Designing a minibinder against a Bacillaceae hydrolase

The surface that the binder covers on this Bacillaceae hydrolase takes in the edge of a β-sheet, a nonpolar patch between that sheet and neighbouring helices, and a rim dotted with arginines and lysines. The starting design is an 83-residue minibinder made of strands and loops.

Target sequence: MKGAAARKYANSSSECIYHPDHPQFDRMQQLIETLKRPDLSPSERERFSKERTKLSLFHPDKYDEYFPLGIHKKMSAPRMDFFIREEMIFDVTRELEKISTNTLILSGRHDVQCPLSFSLEMNELIPKSQLIVFNESNHYPFLEEKSLFRQVISTYLKETVSY

Starting binder sequence: SSLPYFKGGVFVISSDPDPLTAVISNPDYVEEDGLTLLAMFILYDREKDRVIIVFVLEDKDGKRKTVEIIIDPDDKLSIVEVN

Computed backbone of the complex, before any changes:
């Protein structure tokens, strides 16, 4: 799904960094425009990209902990790369009330790109949904609270999938 | 080579009997460093109790690559390029 939901909330909520009343709106726009320049050196692009990402972190000072440099790219996993696992595409043109499967919604409480109110709306409209809010996460709960992120998914799937 | 761009967002996961189906609502589609994100989804490996976040990327030359972020039970995070 392409960012239609973010554009909805960018026009209606100052919780969204893309709304003009958000305190970091101007800085985010400056960084977006800077990163469009084709003449940036690789080090400049990395520096501005890091700064932009920090605007979407609950703890920006922990960036290096979340995005470890010198990636320990391990040998290729045996996972097959000739198929792309199909995902349930959340289509905003689809009526949420008609989704009949058990659904888990995972959202960072402080998410400036997809504000919490978006997830609250999904939880209200999707009949068999559960919402887990990551209280110390912004846009990247799988990095910002990675242990809890894994645990929530593990617990949910063990409890809701029967044999 | 540059690091894969990691997309965040709201994660929507179905309890479908298939091992894991993930729906990721990502409102910010960004072509950073010439990389385009084609797909992003979550897999759960029951045997190892690990979560795998899969990014399928395309560079400016149209070459596809797959990058996985793996979260293991001991709080270990790994990044793997899959070919």
């Amino acid at each position: 799904m392409k960012g239609a939901a973010a554009r909805k909330y960018a026009n209606s909520s100052s919780e969204c960094i893309y709304h003009p009343d958000h305190p970091q709106f101007d800085r985010m726009q400056q960084l977006i425009e800077t990163l469009k320049r084709p003449d940036l050196s690789p080090s400049e692009r990395e520096r501005f990209s890091k700064e932009r990402t920090k605007l979407s972190l609950f703890h920006p000072d922990k960036y290096d902990e979340y995005f470890p440099l010198g990636i320990h790219k391990k040998m290729s996993a045996p996972r097959m790369d000739f198929f792309i696992r199909e995902e349930m595409i959340f289509d905003v043109t689809r009526e949420l009330e008609k989704i009949s499967t058990n659904t888990l919604i995972l959202s960072g409480r402080h998410d400036v790109q997809c504000p919490l109110s978006f997830s609250l709306e999904m939880n209200e409209l999707i009949p068999k949904s559960q919402l887990i809010v990551f209280n110390e996460s912004n846009h990247y709960p799988f990095l910002e609270e990675k242990s809890l992120f894994r645990q929530v998914i593990s617990t949910y799937l063990k409890e809701t999938v029967s044999y | 080579s540059s690091l894969p761009y990691f997309k965040g967002g709201v994660f929507v996961i179905s309890s479908d009997p298939d091992p894991l189906t993930a729906v990721i609502s990502n409102p910010d589609y960004v072509e950073e460093d010439g990389l385009t994100l084609l797909a992003m989804f979550i897999l759960y490996d029951r045997e190892k109790d690990r979560v795998i976040i899969v990014f399928v990327l395309e560079d400016k030359d149209g070459k596809r690559k797959t990058v996985e972020i793996i979260i293991d039970p001991d709080d270990k995070l790994s990044i793997v390029e899959v070919n």

Every structure and outcome here is computed, and none comes from a measurement. Each candidate makes one or more substitutions in the baseline, the best binder design so far, and is compared with it.

1. Q: Binder Gly9 makes a backbone hydrogen bond with target His139, while binder Pro27 grazes target Ala6 and Gln113. What do p.Gly9Tyr and p.Pro27Val do at these loop positions?

A: The candidate is a poorer predicted binder. It docks differently, with Tyr9 hydrogen bonding to the backbone of target Leu106 and His139 and resting on Pro141 and Phe142. Binder Val27 meets target His139. Making room for a ring in place of glycine may force the move, though the two substitutions cannot be separated.

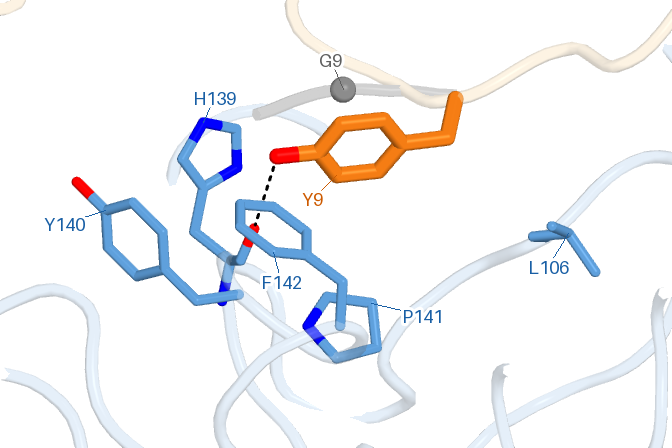
The p.Gly9Tyr site, with the old residue in gray, the new in orange, and target Leu106, His139, Pro141 and Phe142 in blue. Here and below, any dashes link polar atoms that lie close in one sampled model; the text follows the consensus of the predictions, so the two can differ.

2. Q: Binder loop residue Asp28 forms a salt bridge with target Arg52. In the binder's strands, Asp72 brushes target Arg150 and Ser78 has no lasting contact. What comes of p.Asp28Gln, p.Asp72Val and p.Ser78Arg?

A: A far poorer predicted binder results, one that cannot be placed reliably on the target. Removing acids and adding arginine may suit the basic rim badly, but there are no dependable contacts to confirm this.

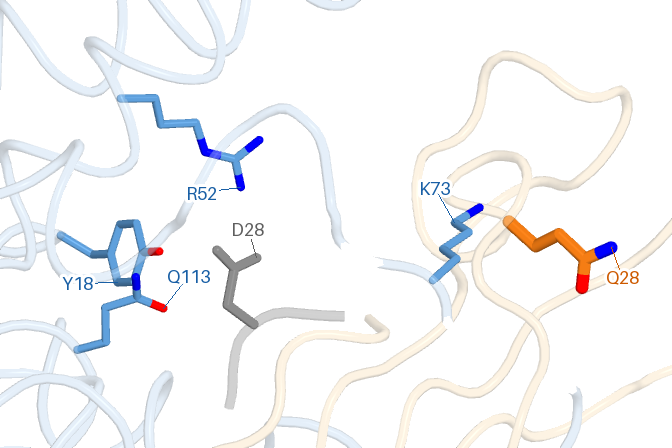
The p.Asp28Gln site with target Tyr18, Arg52, Lys73 and Gln113.

3. Q: Phe11, in the binder's first strand, pairs its backbone with target Leu106 and nestles against Leu106, Phe142 and Phe149. The binder's terminal Asn83 skims target Ser76. How do p.Phe11Gln and p.Asn83Ser fare?

A: They make a poorer predicted binder. It adopts a different pose in which neither new residue keeps a contact. Putting a polar amide at a nonpolar patch is the likelier cause.

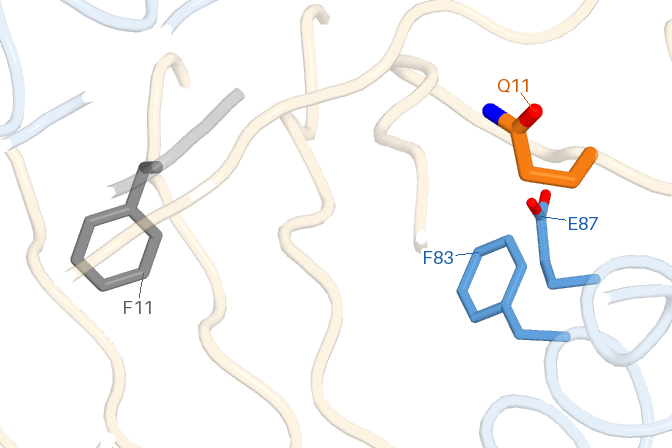
A view of p.Phe11Gln with target Phe83 and Glu87.

4. Q: The backbone of binder loop residue Gly8 hydrogen bonds to target His139. What happens with p.Gly8Ser?

A: This is a poorer predicted binder. The pose shifts, leaving Ser8 only faintly in touch with target Cys114 and Phe118. Binder Gly9 loses its bond to target His139, and binder Phe6 leaves target Phe67. The loop may need a backbone shape that glycine adopts more easily.

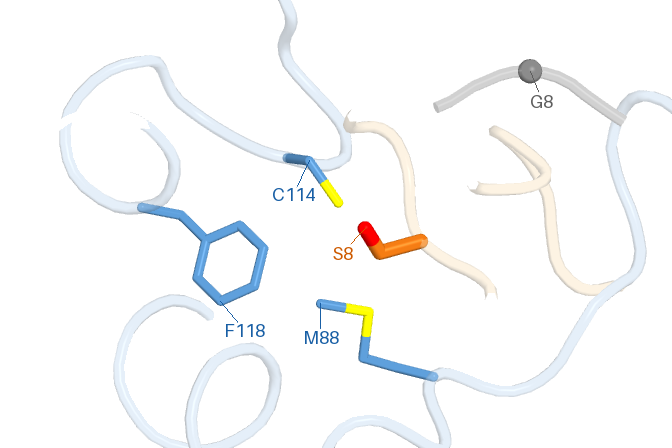
The p.Gly8Ser site beside target Met88, Cys114 and Phe118.

5. Q: Binder Gly9 bonds to the backbone of target His139, and Leu43, in the binder's third strand, just reaches target Arg79. What follows from p.Gly9Ala and p.Leu43Ile?

A: The pair gives a poorer predicted binder. Ile43 still just reaches target Arg79, but the binder slides, Ala9 merely grazes target Ala6, and the loop's bonds to target His139 disappear. Together with the tyrosine result, this suggests that position 9 prefers no side chain, although neither substitution is tested alone.

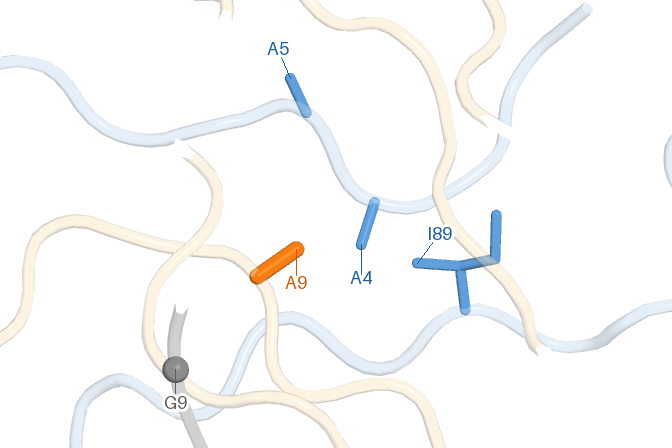
A close-up of p.Gly9Ala with target Ala4, Ala5 and Ile89.

6. Q: Binder Phe11 lies against target Leu106, Phe142 and Phe149. What is the effect of p.Phe11Leu, which keeps the position nonpolar?

A: With leucine, the design is a poorer predicted binder. Leu11 holds no stable contact in the shifted pose, and binder Gly8 and Gly9 let go of target His139. Hydrophobicity alone seems insufficient, so the size and flat shape of phenylalanine probably matter.

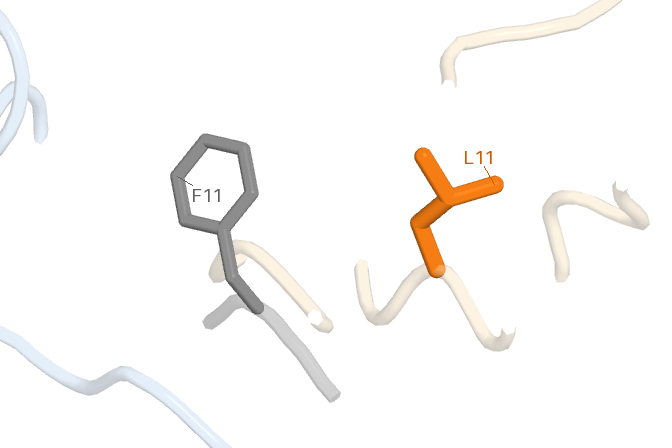
The p.Phe11Leu site, with no target residue near enough to draw.

7. Q: Val51, in the binder's fourth strand, sits against target Arg150 and Ile153 on a helix. What does p.Val51Trp do?

A: It yields a far poorer predicted binder, with no trustworthy docking arrangement. The bulky indole probably cannot fit where valine meets the helix.

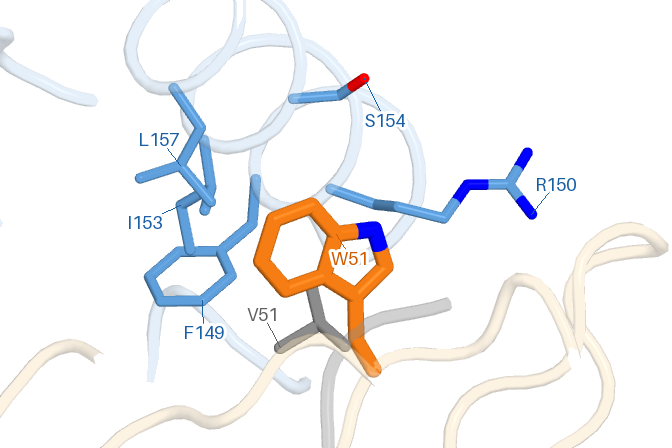
The p.Val51Trp site with target Phe149, Arg150, Ile153, Ser154 and Leu157.

8. Q: What about p.Phe11Ala, which puts a methyl group in place of the binder ring that contacts target Leu106, Phe142 and Phe149?

A: The alanine candidate is a poorer predicted binder. Ala11 only skims target Leu104, Ile105 and Leu106, and as the pose shifts, binder Ser15 loses its backbone pairing with target Asn102. Phenylalanine likely helps hold the whole strand in position.

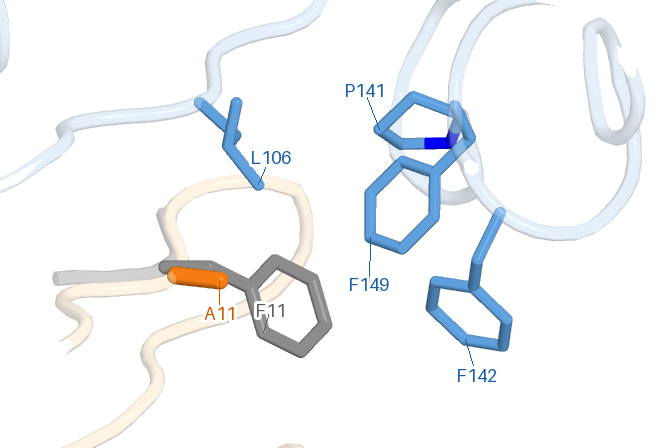
A view of p.Phe11Ala with target Leu106, Pro141, Phe142 and Phe149.

9. Q: Ser15, in the loop after the binder's first strand, hydrogen bonds to the backbone of target Asn102 and touches target Tyr156. How does p.Ser15Gln fare?

A: It is a better predicted binder and becomes the baseline. Gln15 rests on target Thr101 and bonds to it through the binder backbone. The pose adjusts: binder Ser14 and Asn26 gain hydrogen bonds to target Thr103 and Gln113 respectively, and binder Phe6 reaches target Phe142, while bonds to target Ser154 are lost. The benefit may come from this reseating more than from the amide itself.

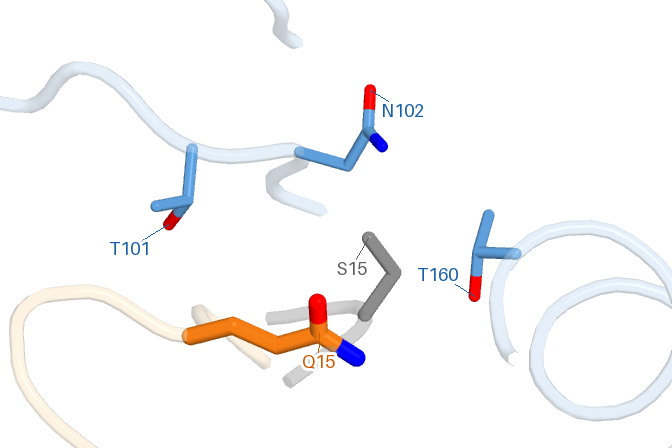
The p.Ser15Gln site beside target Thr101, Asn102 and Thr160.

10. Q: Leu77, in the binder's sixth strand, leans on target Leu143 and Lys146. What comes of p.Leu77Gln?

A: The result is a far poorer predicted binder. Gln77 keeps target Lys146 but loses Leu143, and the shifted pose pulls binder Phe6 off target Phe67 and Phe142. A polar amide is probably an inadequate replacement for leucine-to-leucine packing.

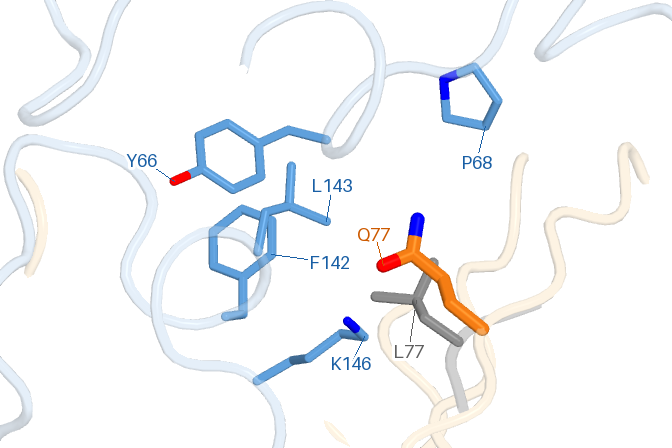
A close-up of p.Leu77Gln with target Phe142, Leu143 and Lys146.

11. Q: In the binder's first strand, Val10 touches target Ser107, and Ser14 hydrogen bonds to target Thr103. What do p.Val10Pro and p.Ser14Gln bring?

A: They produce a poorer predicted binder. Pro10 contacts target Ile105, Cys114, Phe118 and Met122, but binder Ile24 loses target Phe118 and Met122. Gln14 touches target Thr103 without the hydrogen bond. Either that loss or proline's awkward fit in a strand could outweigh the new packing.

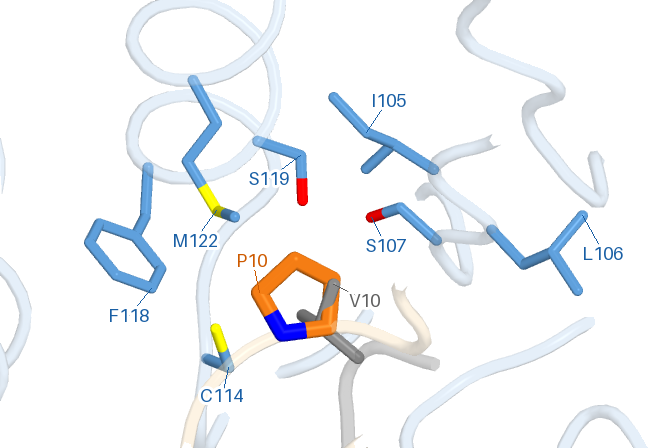
The p.Val10Pro site with target Ile105, Ser107, Cys114, Phe118 and Met122.

12. Q: Leu3, in the binder's opening loop, has no regular partner, while Ile42, in its third strand, rests on target Ile153. What happens with p.Leu3Tyr and p.Ile42Ser?

A: This candidate is a far poorer predicted binder, and its position on the target is uncertain. Serine plausibly removes nonpolar support at target Ile153, though the tyrosine may contribute too.

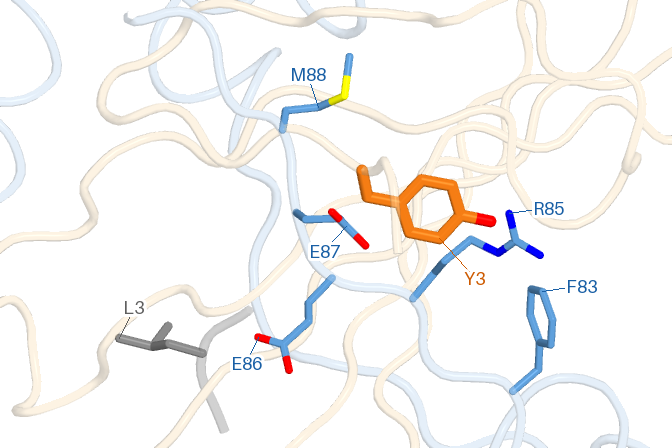
A view of p.Leu3Tyr with target Phe83, Arg85, Glu87 and Met88.

13. Q: Binder Leu3 lacks a lasting contact, and its neighbour Pro4 touches target Ile71. What is the effect of p.Leu3Glu and p.Pro4Asp?

A: A better predicted binder emerges, and both substitutions join the baseline. Glu3 hydrogen bonds to target Ser49, Thr53 and Tyr63 and lies against Phe67. Asp4 has no stable partner, but binder Ser2 now engages target Pro68 and Ile71. A carboxylate suits that cluster of hydroxyl groups and may explain the gain, although removing proline could also free the loop.

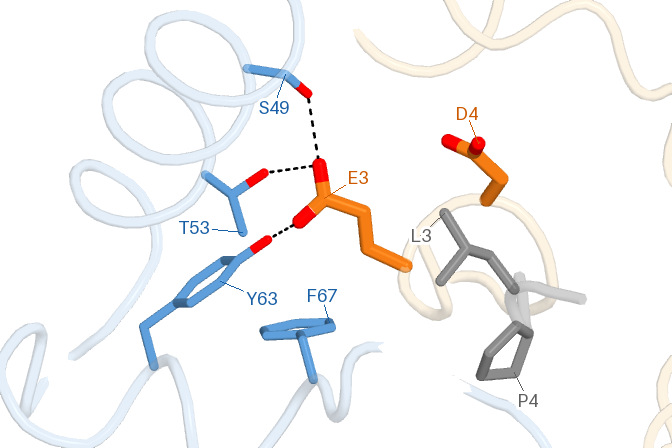
The p.Leu3Glu and p.Pro4Asp sites with target Ser49, Thr53, Tyr63 and Phe67.

14. Q: Binder loop residues Tyr29 and Pro73 rest on target Arg52 and Arg150 respectively. Glu81, in the binder's sixth strand, pairs with the backbone of target His72 and Lys74 and touches Lys73. How do p.Tyr29Phe, p.Pro73Ala and p.Glu81Asn fare?

A: Together they make a far poorer predicted binder. In the shifted pose, the Ala73 backbone bonds to target Arg150, but binder Phe29 and Asn81 hold no contacts. Losing the sixth strand's pairing at position 81 may be the main cost, though no single substitution can be blamed.

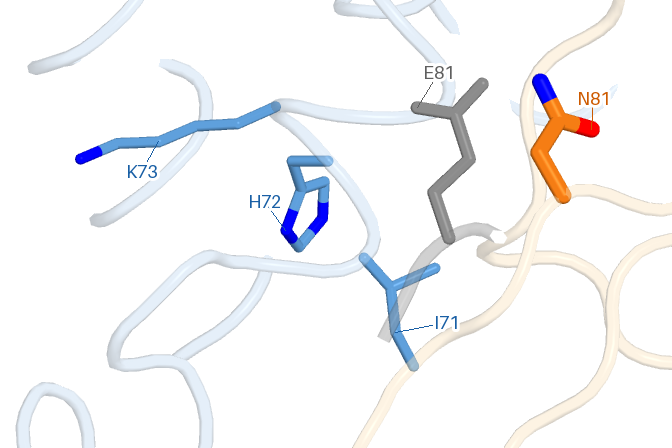
The p.Glu81Asn site beside target Ile71, His72 and Lys73.

15. Q: Binder Pro73 touches target Arg150, and Ile79, in the binder's sixth strand, sits against target Pro68 and Ile71. What follows from p.Pro73Glu and p.Ile79Trp?

A: The design is a far poorer predicted binder than the baseline. Glu73 bonds to target Arg150 through its backbone, with no salt bridge, and Trp79 keeps only target Pro68. The pose moves, and binder Ser2 and Glu3 lose some contacts. Tryptophan may crowd this corner, or the loss of proline, shared with the previous candidate, may loosen its loop.

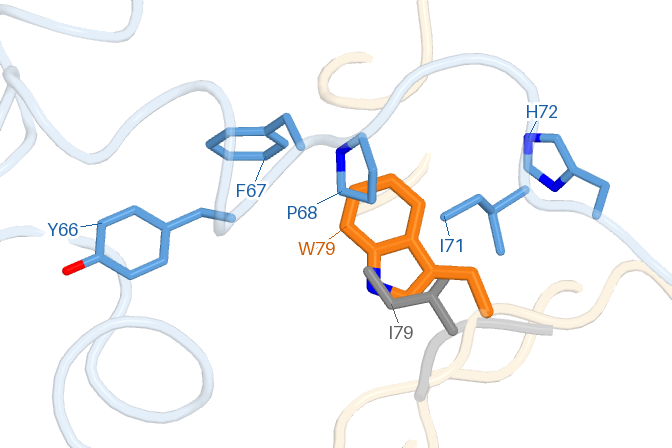
A close-up of p.Ile79Trp with target Phe67, Pro68, Ile71 and His72.

16. Q: In the binder's loops, Phe6 contacts target Phe67, Tyr140, Phe142 and Leu143, and Ser25 grazes target Ala6, Cys114 and His139. Lys65, in the binder's fifth strand, has no regular partner. What do p.Phe6Leu, p.Ser25Ala and p.Lys65Ile do?

A: They give a better predicted binder, and all three are carried forward. Leu6 keeps target Phe67 and Phe142, Ala25 remains marginal, and Ile65 finds no partner. Binder Asp33 gains a salt bridge to target Arg45, although binder Arg50 approaches the similarly charged target Arg79. The contacts do not clearly explain the improvement.

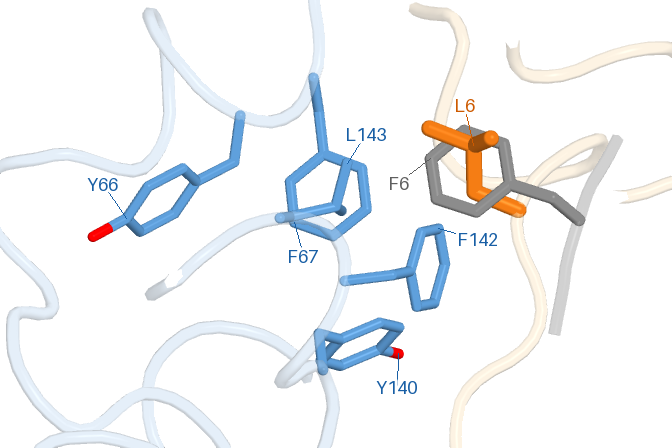
The p.Phe6Leu site with target Phe67, Tyr140, Phe142 and Leu143.

17. Q: Binder loop residue Lys7 brushes target Tyr140 and Phe142, while binder Phe11 lies against target Leu106, Phe142 and Phe149. What comes of p.Lys7Arg and p.Phe11Tyr?

A: The outcome is a far poorer predicted binder. Arg7 touches as lightly as lysine, and Tyr11 keeps the old contacts while adding target Pro141. However, the pose shifts, separating binder Leu6 from target Phe142 and breaking the bond between binder Gly8 and target His139. The added hydroxyl may be unwelcome in this nonpolar site, though arginine's part is unresolved.

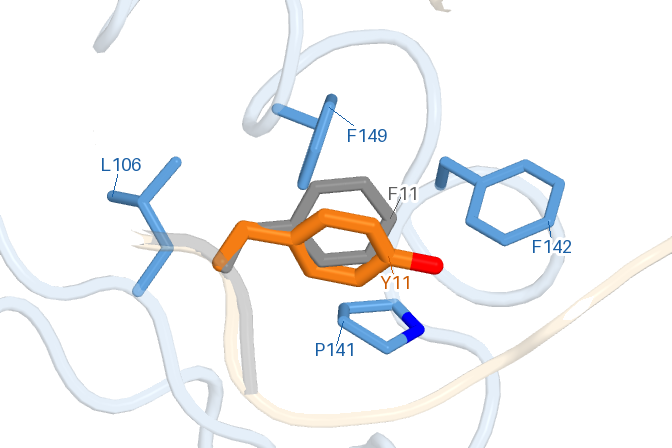
A view of p.Phe11Tyr with target Leu106, Pro141, Phe142 and Phe149.

18. Q: In the binder's strands, Ile13 pairs with target Leu104 and touches Ile153, Ile53 rests on target Phe142 and Phe149, and Asp75 hydrogen bonds to target Ser147. What happens with p.Ile13Leu, p.Ile53Val and p.Asp75Asn?

A: These conservative substitutions add up to a far poorer predicted binder. Leu13 keeps its partners and adds target Leu106, and Asn75 still bonds to target Ser147, but Val53 only grazes target Phe149. Thinner packing on the target's aromatic rings is a likely cause, though the altered shape at 13 or lost charge at 75 could contribute.

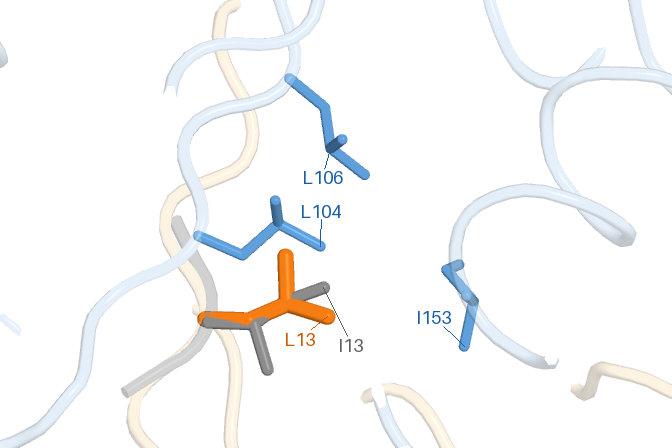
The p.Ile13Leu site beside target Leu104, Leu106 and Ile153.

The best design overall is candidate 16, a far better predicted binder than the start, with a confidently modelled interface. It carries p.Leu3Glu, p.Pro4Asp, p.Phe6Leu, p.Ser15Gln, p.Ser25Ala and p.Lys65Ile.

Final binder sequence: SSEDYLKGGVFVISQDPDPLTAVIANPDYVEEDGLTLLAMFILYDREKDRVIIVFVLEDKDGKRITVEIIIDPDDKLSIVEVN

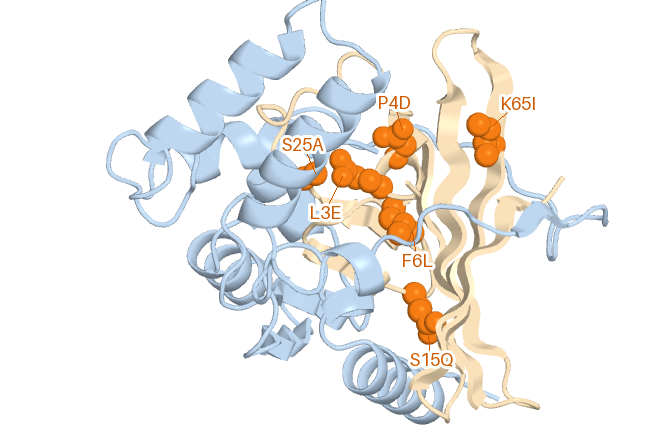
The whole final complex, with the target in pale blue, the binder in pale orange and side chains that differ from the start as orange spheres.

The predictions favor a binder that pairs its first strand with target Leu104 and Leu106, and its sixth with target His72 and Lys74. Closely fitted nonpolar side chains support this pairing. On the binder, these are phenylalanine at 11 and isoleucine at 53 against target Phe142 and Phe149, isoleucines at 13 and 42 and valine at 51 against target Ile153, leucine at 77 against target Leu143, and isoleucine at 79 against target Pro68 and Ile71.

Around that core, the predictions favor binder glycines at 8 and 9 beside target His139, and glutamine at 15. Glutamate at 3, facing the target's hydroxyl cluster, and leucine at 6 are supported only in combination with other substitutions. Acidic binder residues at 28, 33, 49 and 68 meet the basic rim.

The clearest things to avoid, each predicted to be harmful alone, are serine at binder position 8, a smaller side chain at 11, tryptophan at 51 and glutamine at 77. Combined substitutions also argue, less firmly, against a side chain at 9, tyrosine at 11, shorter residues at 42 or 53, and disturbing positions 73, 79 and 81.